Engineer: The target is an acylphosphatase from Bacteroidota: MPVKSIFLVIAGRVQGVGYRYFAQHKAVELNLSGWVKNTPDGKVEIEATGEPENLNVFVGWMKIGPARAIIKTFAVSEITPTRTFTNFTIR

The starting binder is a nanobody: QLQLVESGGGLVQAGGSLRLSCTASGSALAMGWFRQGPGKEREFVASIKVSSGSTYYVDSVKGRFTISRDNAKNTLYLQMNSLKSEDTAVYYCAALTVDRGVFRSHWGKGTRVTVSS

Backbone model:
């Protein structure tokens, strides 16, 4: 099965709650590459690439989030990757 | 390690209701439900944060499904009302724990829900 790339935009109480560390941990567990960052307007953005089943489970965990996170909005889109990534980094 | 045991699945007619349960062998930070329908990938359904009680639902189940938890029994519930054929799936309990800064995912074996017309 070919790999797939997705882009996530997550809003709510998502910065300062361990979200990026949580995302990185789950991405590594699910063999995904890409990145996660906080945005200046208080959101979290994620680009992730991997097998579709693993991406779908990853999206589920991102909707759960770490204990202190409160997710108000959650957007996901399929994308053409910005480049090839070999790991999953926090930006 | 944390064990999760689901129950409550079964055969129900469209428009009907079921309540799923998941008993955890210990405490978790968050718990939730995923499901996998025939020929589909596993998808998130709903979650609850254990400390705050904060909940989140996928749009397709909002207003029909209610997630709740009995903290004393370490038991997670999913009340499913107004069931549709597209709700047919194996439903998996999931839990998030942390141990010395390491997040761990825990999964139940699943309980089957079949919605007939």

Where do they meet?

Analyst: Structures and binding effects alike come from computation, not measurement. The nanobody covers two helical stretches of the target, Y21 to E29 and P52 to I64, plus the loop around A67 and the strand carrying I71. Numbering is sequential along each chain, not by an antibody scheme.

Engineer: Binder S105 hydrogen-bonds to target K26 and E29 and rests against W61. How does S105M change binding?

Analyst: It sharply erodes predicted binding. The mutant cannot be placed reliably, so its contacts are unknown. Methionine probably suffers from being larger and lacking the hydroxyl.

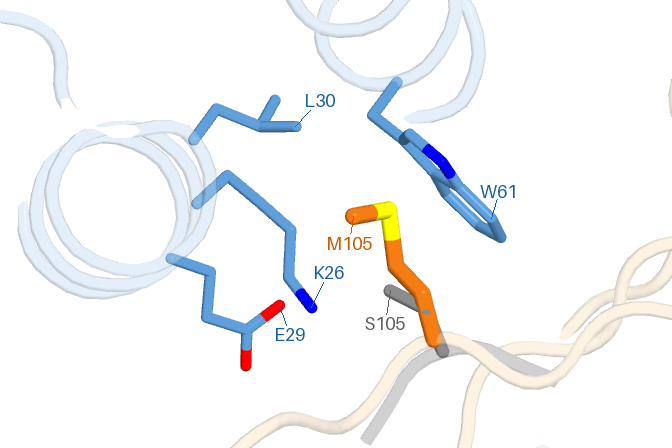
S105M beside target K26, E29, L30 and W61, with the old side chain gray, the new one orange and target residues blue. Each close-up shows one of several predicted models, with close polar atoms joined by dashes; the text goes by what most predictions agree on, which may be fewer bonds.

Engineer: Binder V98 has no stable target contact. Does V98E improve on the start?

Analyst: Yes, predicted binding improves, making this mutant the incumbent, the design to build on. The glutamate finds no lasting partner either, so contacts don't explain the gain.

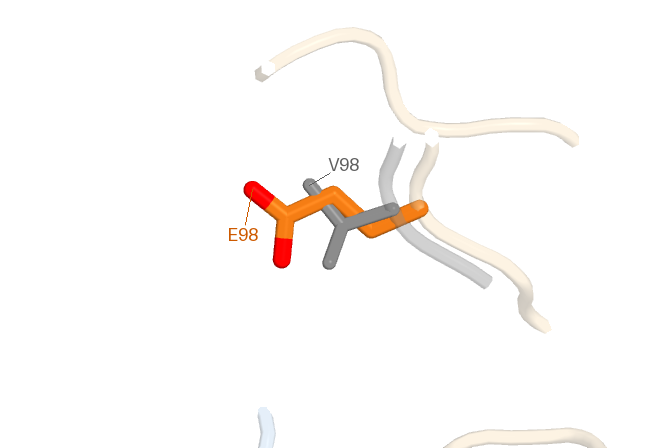
V98E, with no target residue near enough to draw.

Engineer: Binder S47 lies against target I64. With S47D, is binding tightened or loosened?

Analyst: Loosened, by the prediction. Aspartate still touches I64, but binder K49 loses hydrogen bonds to the target backbone at P66 and A69. A charge here may unsettle that neighbouring grip.

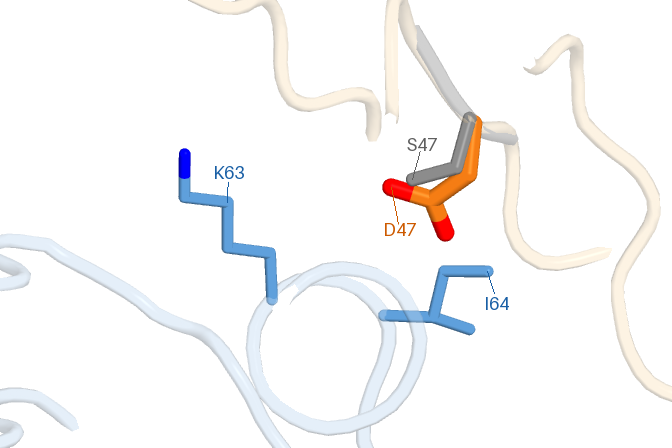
S47D beside target K63 and I64.

Engineer: What does S47L+L96I do? The serine touches target I64, and the leucine touches target F22 and W61.

Analyst: It erodes modelled binding. Both positions keep their partners, adding target G60 and K26 respectively, while binder F34 trades target G60 and I64 for V57. Disturbed packing is plausible, but neither mutation can be blamed alone.

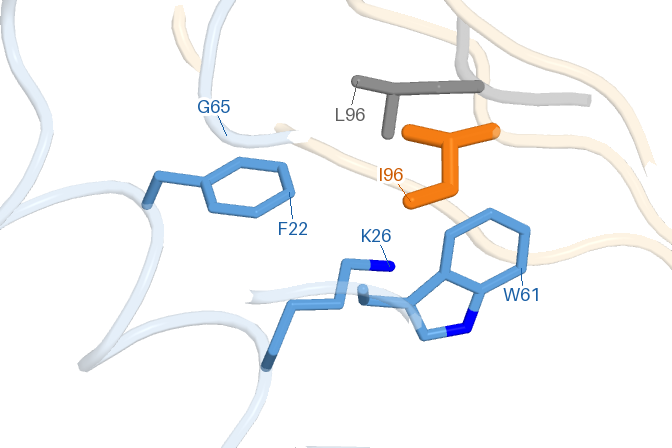
L96I beside target F22, K26, W61 and G65.

Engineer: Binder A30 only grazes target I64. Does A30M beat the incumbent?

Analyst: No, predicted binding declines steeply. Methionine reaches target I64, G65 and P66, but binder F34, Y56 and S105 each lose a contact. Its bulk may wedge the surfaces apart.

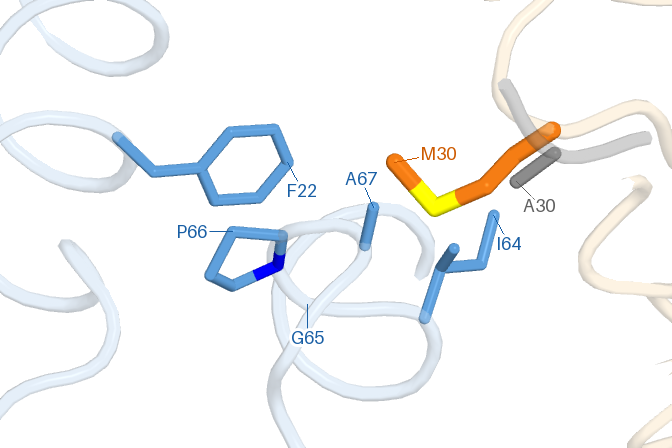
A30M beside target F22, I64, G65, P66 and A67.

Engineer: Binder S54 makes no consistent contact. Does S54Y tighten or loosen binding?

Analyst: It tightens in the model, and the mutation is kept. Tyrosine lies against target I70 and hydrogen-bonds to the I71 backbone, which probably strengthens the hold on that strand.

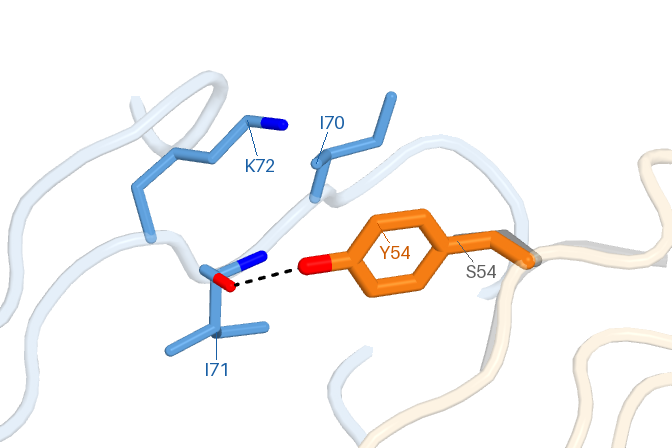
S54Y beside target I70, I71 and K72.

Engineer: How does S105N change binding, given serine's contacts with target K26, E29 and W61?

Analyst: It erodes computed binding. Asparagine keeps all three partners, including the hydrogen bonds, but binder R42 leaves target V57. Polarity seems insufficient here, and small size may matter too.

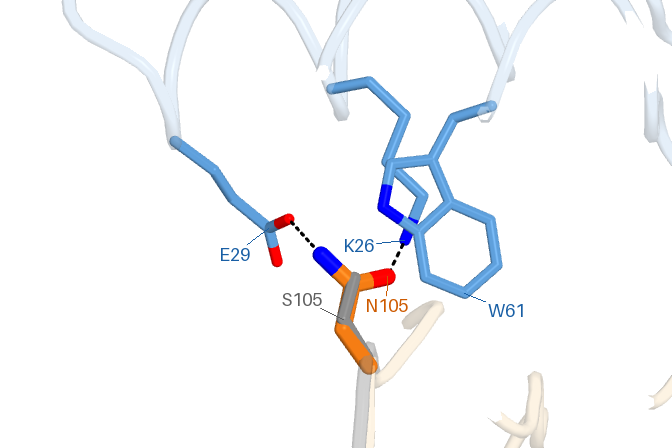
S105N beside target K26, E29 and W61.

Engineer: Y54R+S105D replaces the tyrosine on target I70 and I71 and the serine on target K26, E29 and W61. Does binding improve?

Analyst: No, it is predicted to fall greatly. Arginine keeps I70 but lacks the bond to I71. Aspartate forms a salt bridge with K26 yet sits near the negative E29. Repulsion and the lost bond could both contribute.

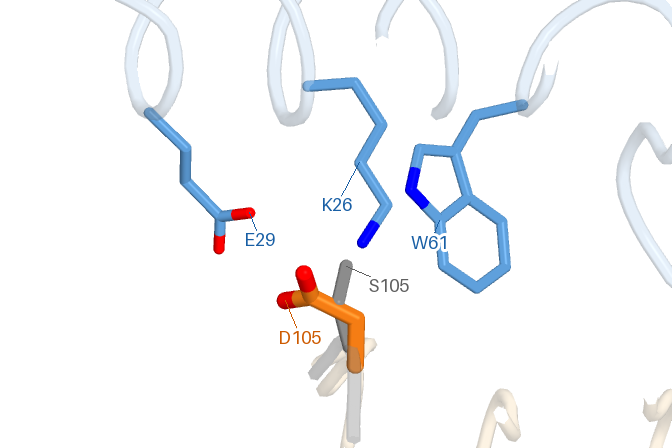
S105D beside target K26, E29 and W61.

Engineer: The backbone of binder G101 hydrogen-bonds to target Y21. Is G101L tighter or looser?

Analyst: Seemingly neither, as modelled, so glycine stays. Leucine preserves the bond and leans on Y21, a contact that apparently adds little.

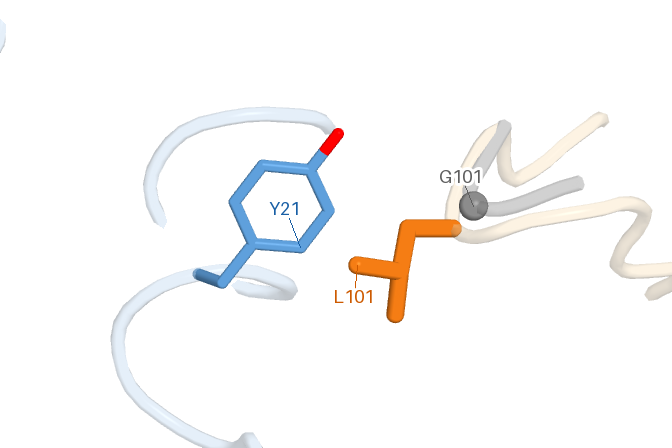
G101L beside target Y21.

Engineer: Binder K49 hydrogen-bonds to the target backbone at I64, P66 and A69, and touches I64 and A67. What does K49F do?

Analyst: It severely erodes predicted binding. The ring contacts I64, P66 and A67 but makes none of those bonds, and binder Y54 and Y56 lose packing against the target strand. The loop's carbonyls probably need a donor such as lysine's ammonium group.

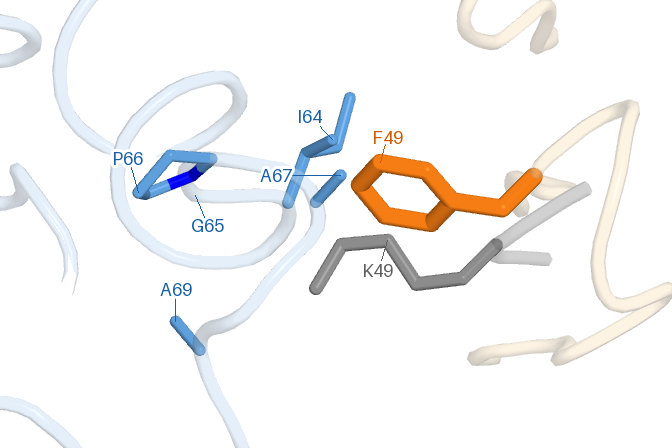
K49F beside target I64, G65, P66, A67 and A69.

Engineer: Binder L29 rests on target A67, and binder V102 just brushes target H25. Does L29D+V102N improve on the incumbent?

Analyst: Yes, computed binding improves, and both mutations carry forward. Aspartate hardly reaches A67 and asparagine has no regular partner, but binder E98 now meets target P66 and A67, hydrogen-bonding to the latter's backbone. That may outweigh lost contacts with target Y21, though the two mutations' shares cannot be separated.

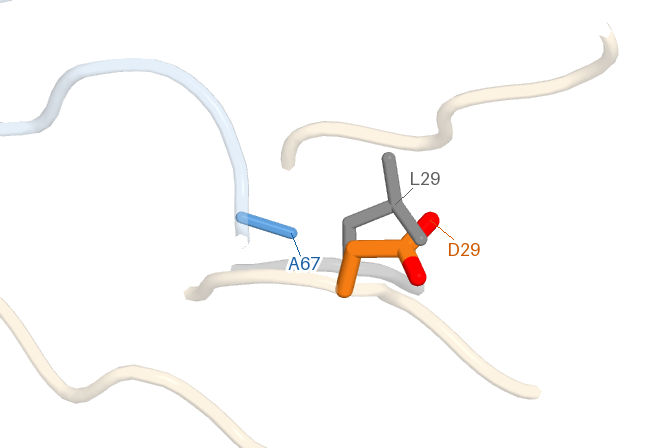
L29D beside target A67.

Engineer: Binder F103 sits against target F22 and H25, with its backbone hydrogen-bonded to H25 and K26. Does F103Y tighten or loosen binding?

Analyst: Neither, by the prediction, so the incumbent stands. Tyrosine retains those interactions and adds target Y21 and P66, without evident benefit.

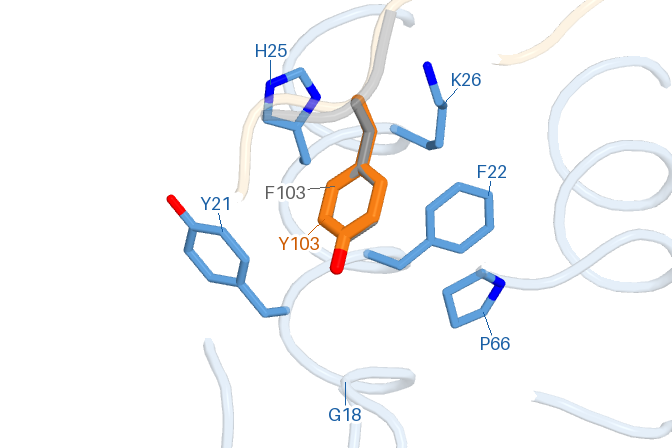
F103Y beside target Y21, F22, H25, K26 and P66.

Engineer: How does S105K, at the serine touching target K26, E29 and W61, change binding?

Analyst: It erodes modelled binding. Lysine keeps W61 and forms a salt bridge with E29, but loses the bond to K26. A small hydroxyl probably serves these opposite charges better than a long, positive side chain.

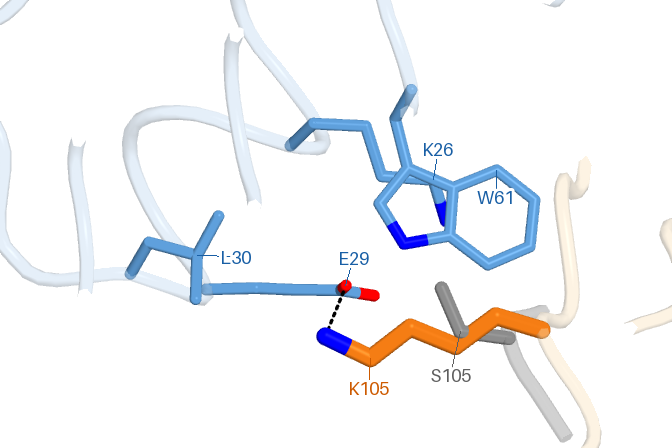
S105K beside target K26, E29, L30 and W61.

Engineer: Does F103W, enlarging the ring against target F22 and H25, improve binding?

Analyst: No, predicted binding is on a par. Tryptophan keeps the backbone bonds and also reaches target Y21 and P66, while binder N102 bonds to target H25. The extra surface seems dispensable.

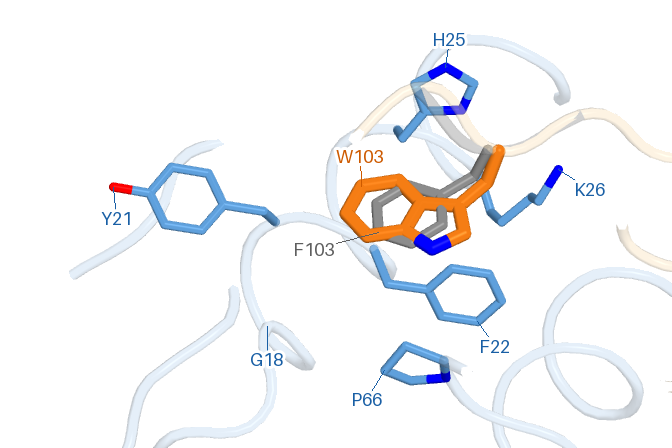
F103W beside target Y21, F22, H25, K26 and P66.

Engineer: And with F103I, removing that ring from target F22 and H25, is binding tightened or loosened?

Analyst: Apparently neither, in the model, so phenylalanine stays. Isoleucine touches target Y21, F22 and H25, keeping the backbone bond to H25 but not K26. An aromatic ring appears optional.

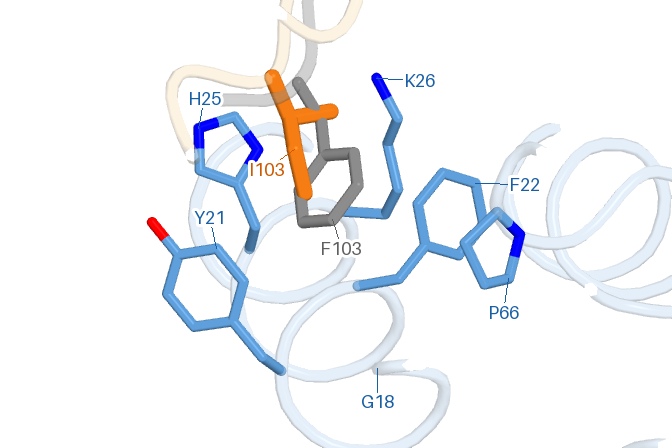
F103I beside target Y21, F22, H25, K26 and P66.

Engineer: Binder A30 still only skims target I64. What does A30M do to this incumbent?

Analyst: It again erodes predicted binding heavily. Methionine meets target I64, P66 and A67, while binder F34 loses I64, binder E98 loses P66, and binder R42 loses target V57. Crowding remains the likely cause.

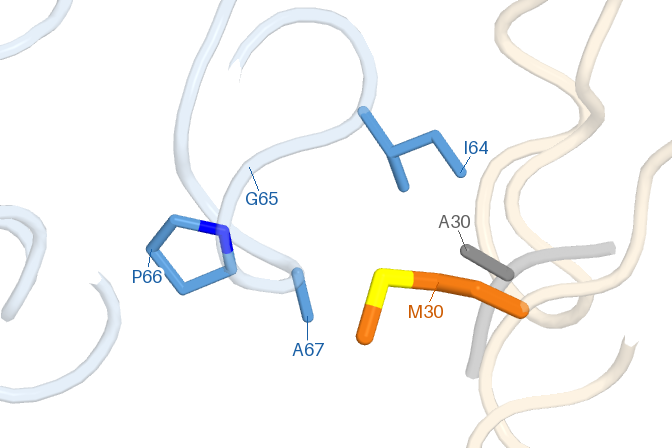
A30M beside target I64, G65, P66 and A67.

Engineer: Which design comes out best?

Analyst: L29D+S54Y+V98E+V102N, predicted to bind far better than the start: QLQLVESGGGLVQAGGSLRLSCTASGSADAMGWFRQGPGKEREFVASIKVSSGYTYYVDSVKGRFTISRDNAKNTLYLQMNSLKSEDTAVYYCAALTEDRGNFRSHWGKGTRVTVSS

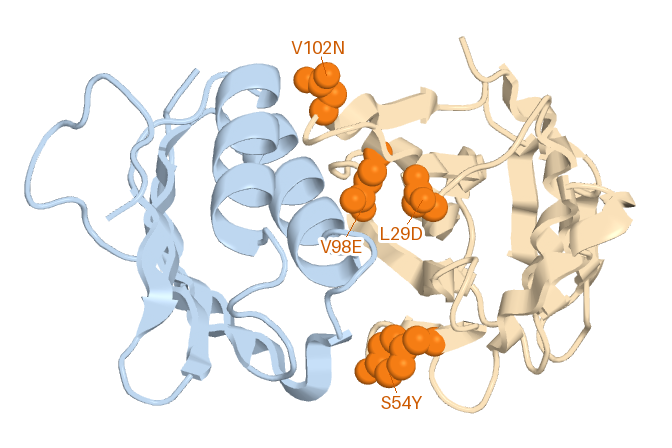
The final complex, with the target pale blue, the binder pale orange and side chains that differ from the start as orange spheres.

Engineer: What does this target want from a binder?

Analyst: The predictions favor a largely hydrophobic centre, with binder F34, F44, A94, L96 and W107 covering target F22, V57, G60, W61 and I64. Around it, they favor lysine at binder position 49 to bond with the loop backbone, tyrosine at 54 joining Y56 along the target strand, and a small, neutral serine at 105 between target K26 and E29. Glutamate at binder 98 is favored too, as are aspartate at 29 and asparagine at 102 taken together. Position 103 accepts several large hydrophobic or aromatic side chains, and 101 tolerates leucine.

They disfavor methionine's bulk at 30, aspartate at 47, the S47L+L96I pair, phenylalanine at 49 and larger side chains at 105. Added contacts often bring no predicted gain here, so each needs weighing against what the rest of the interface loses.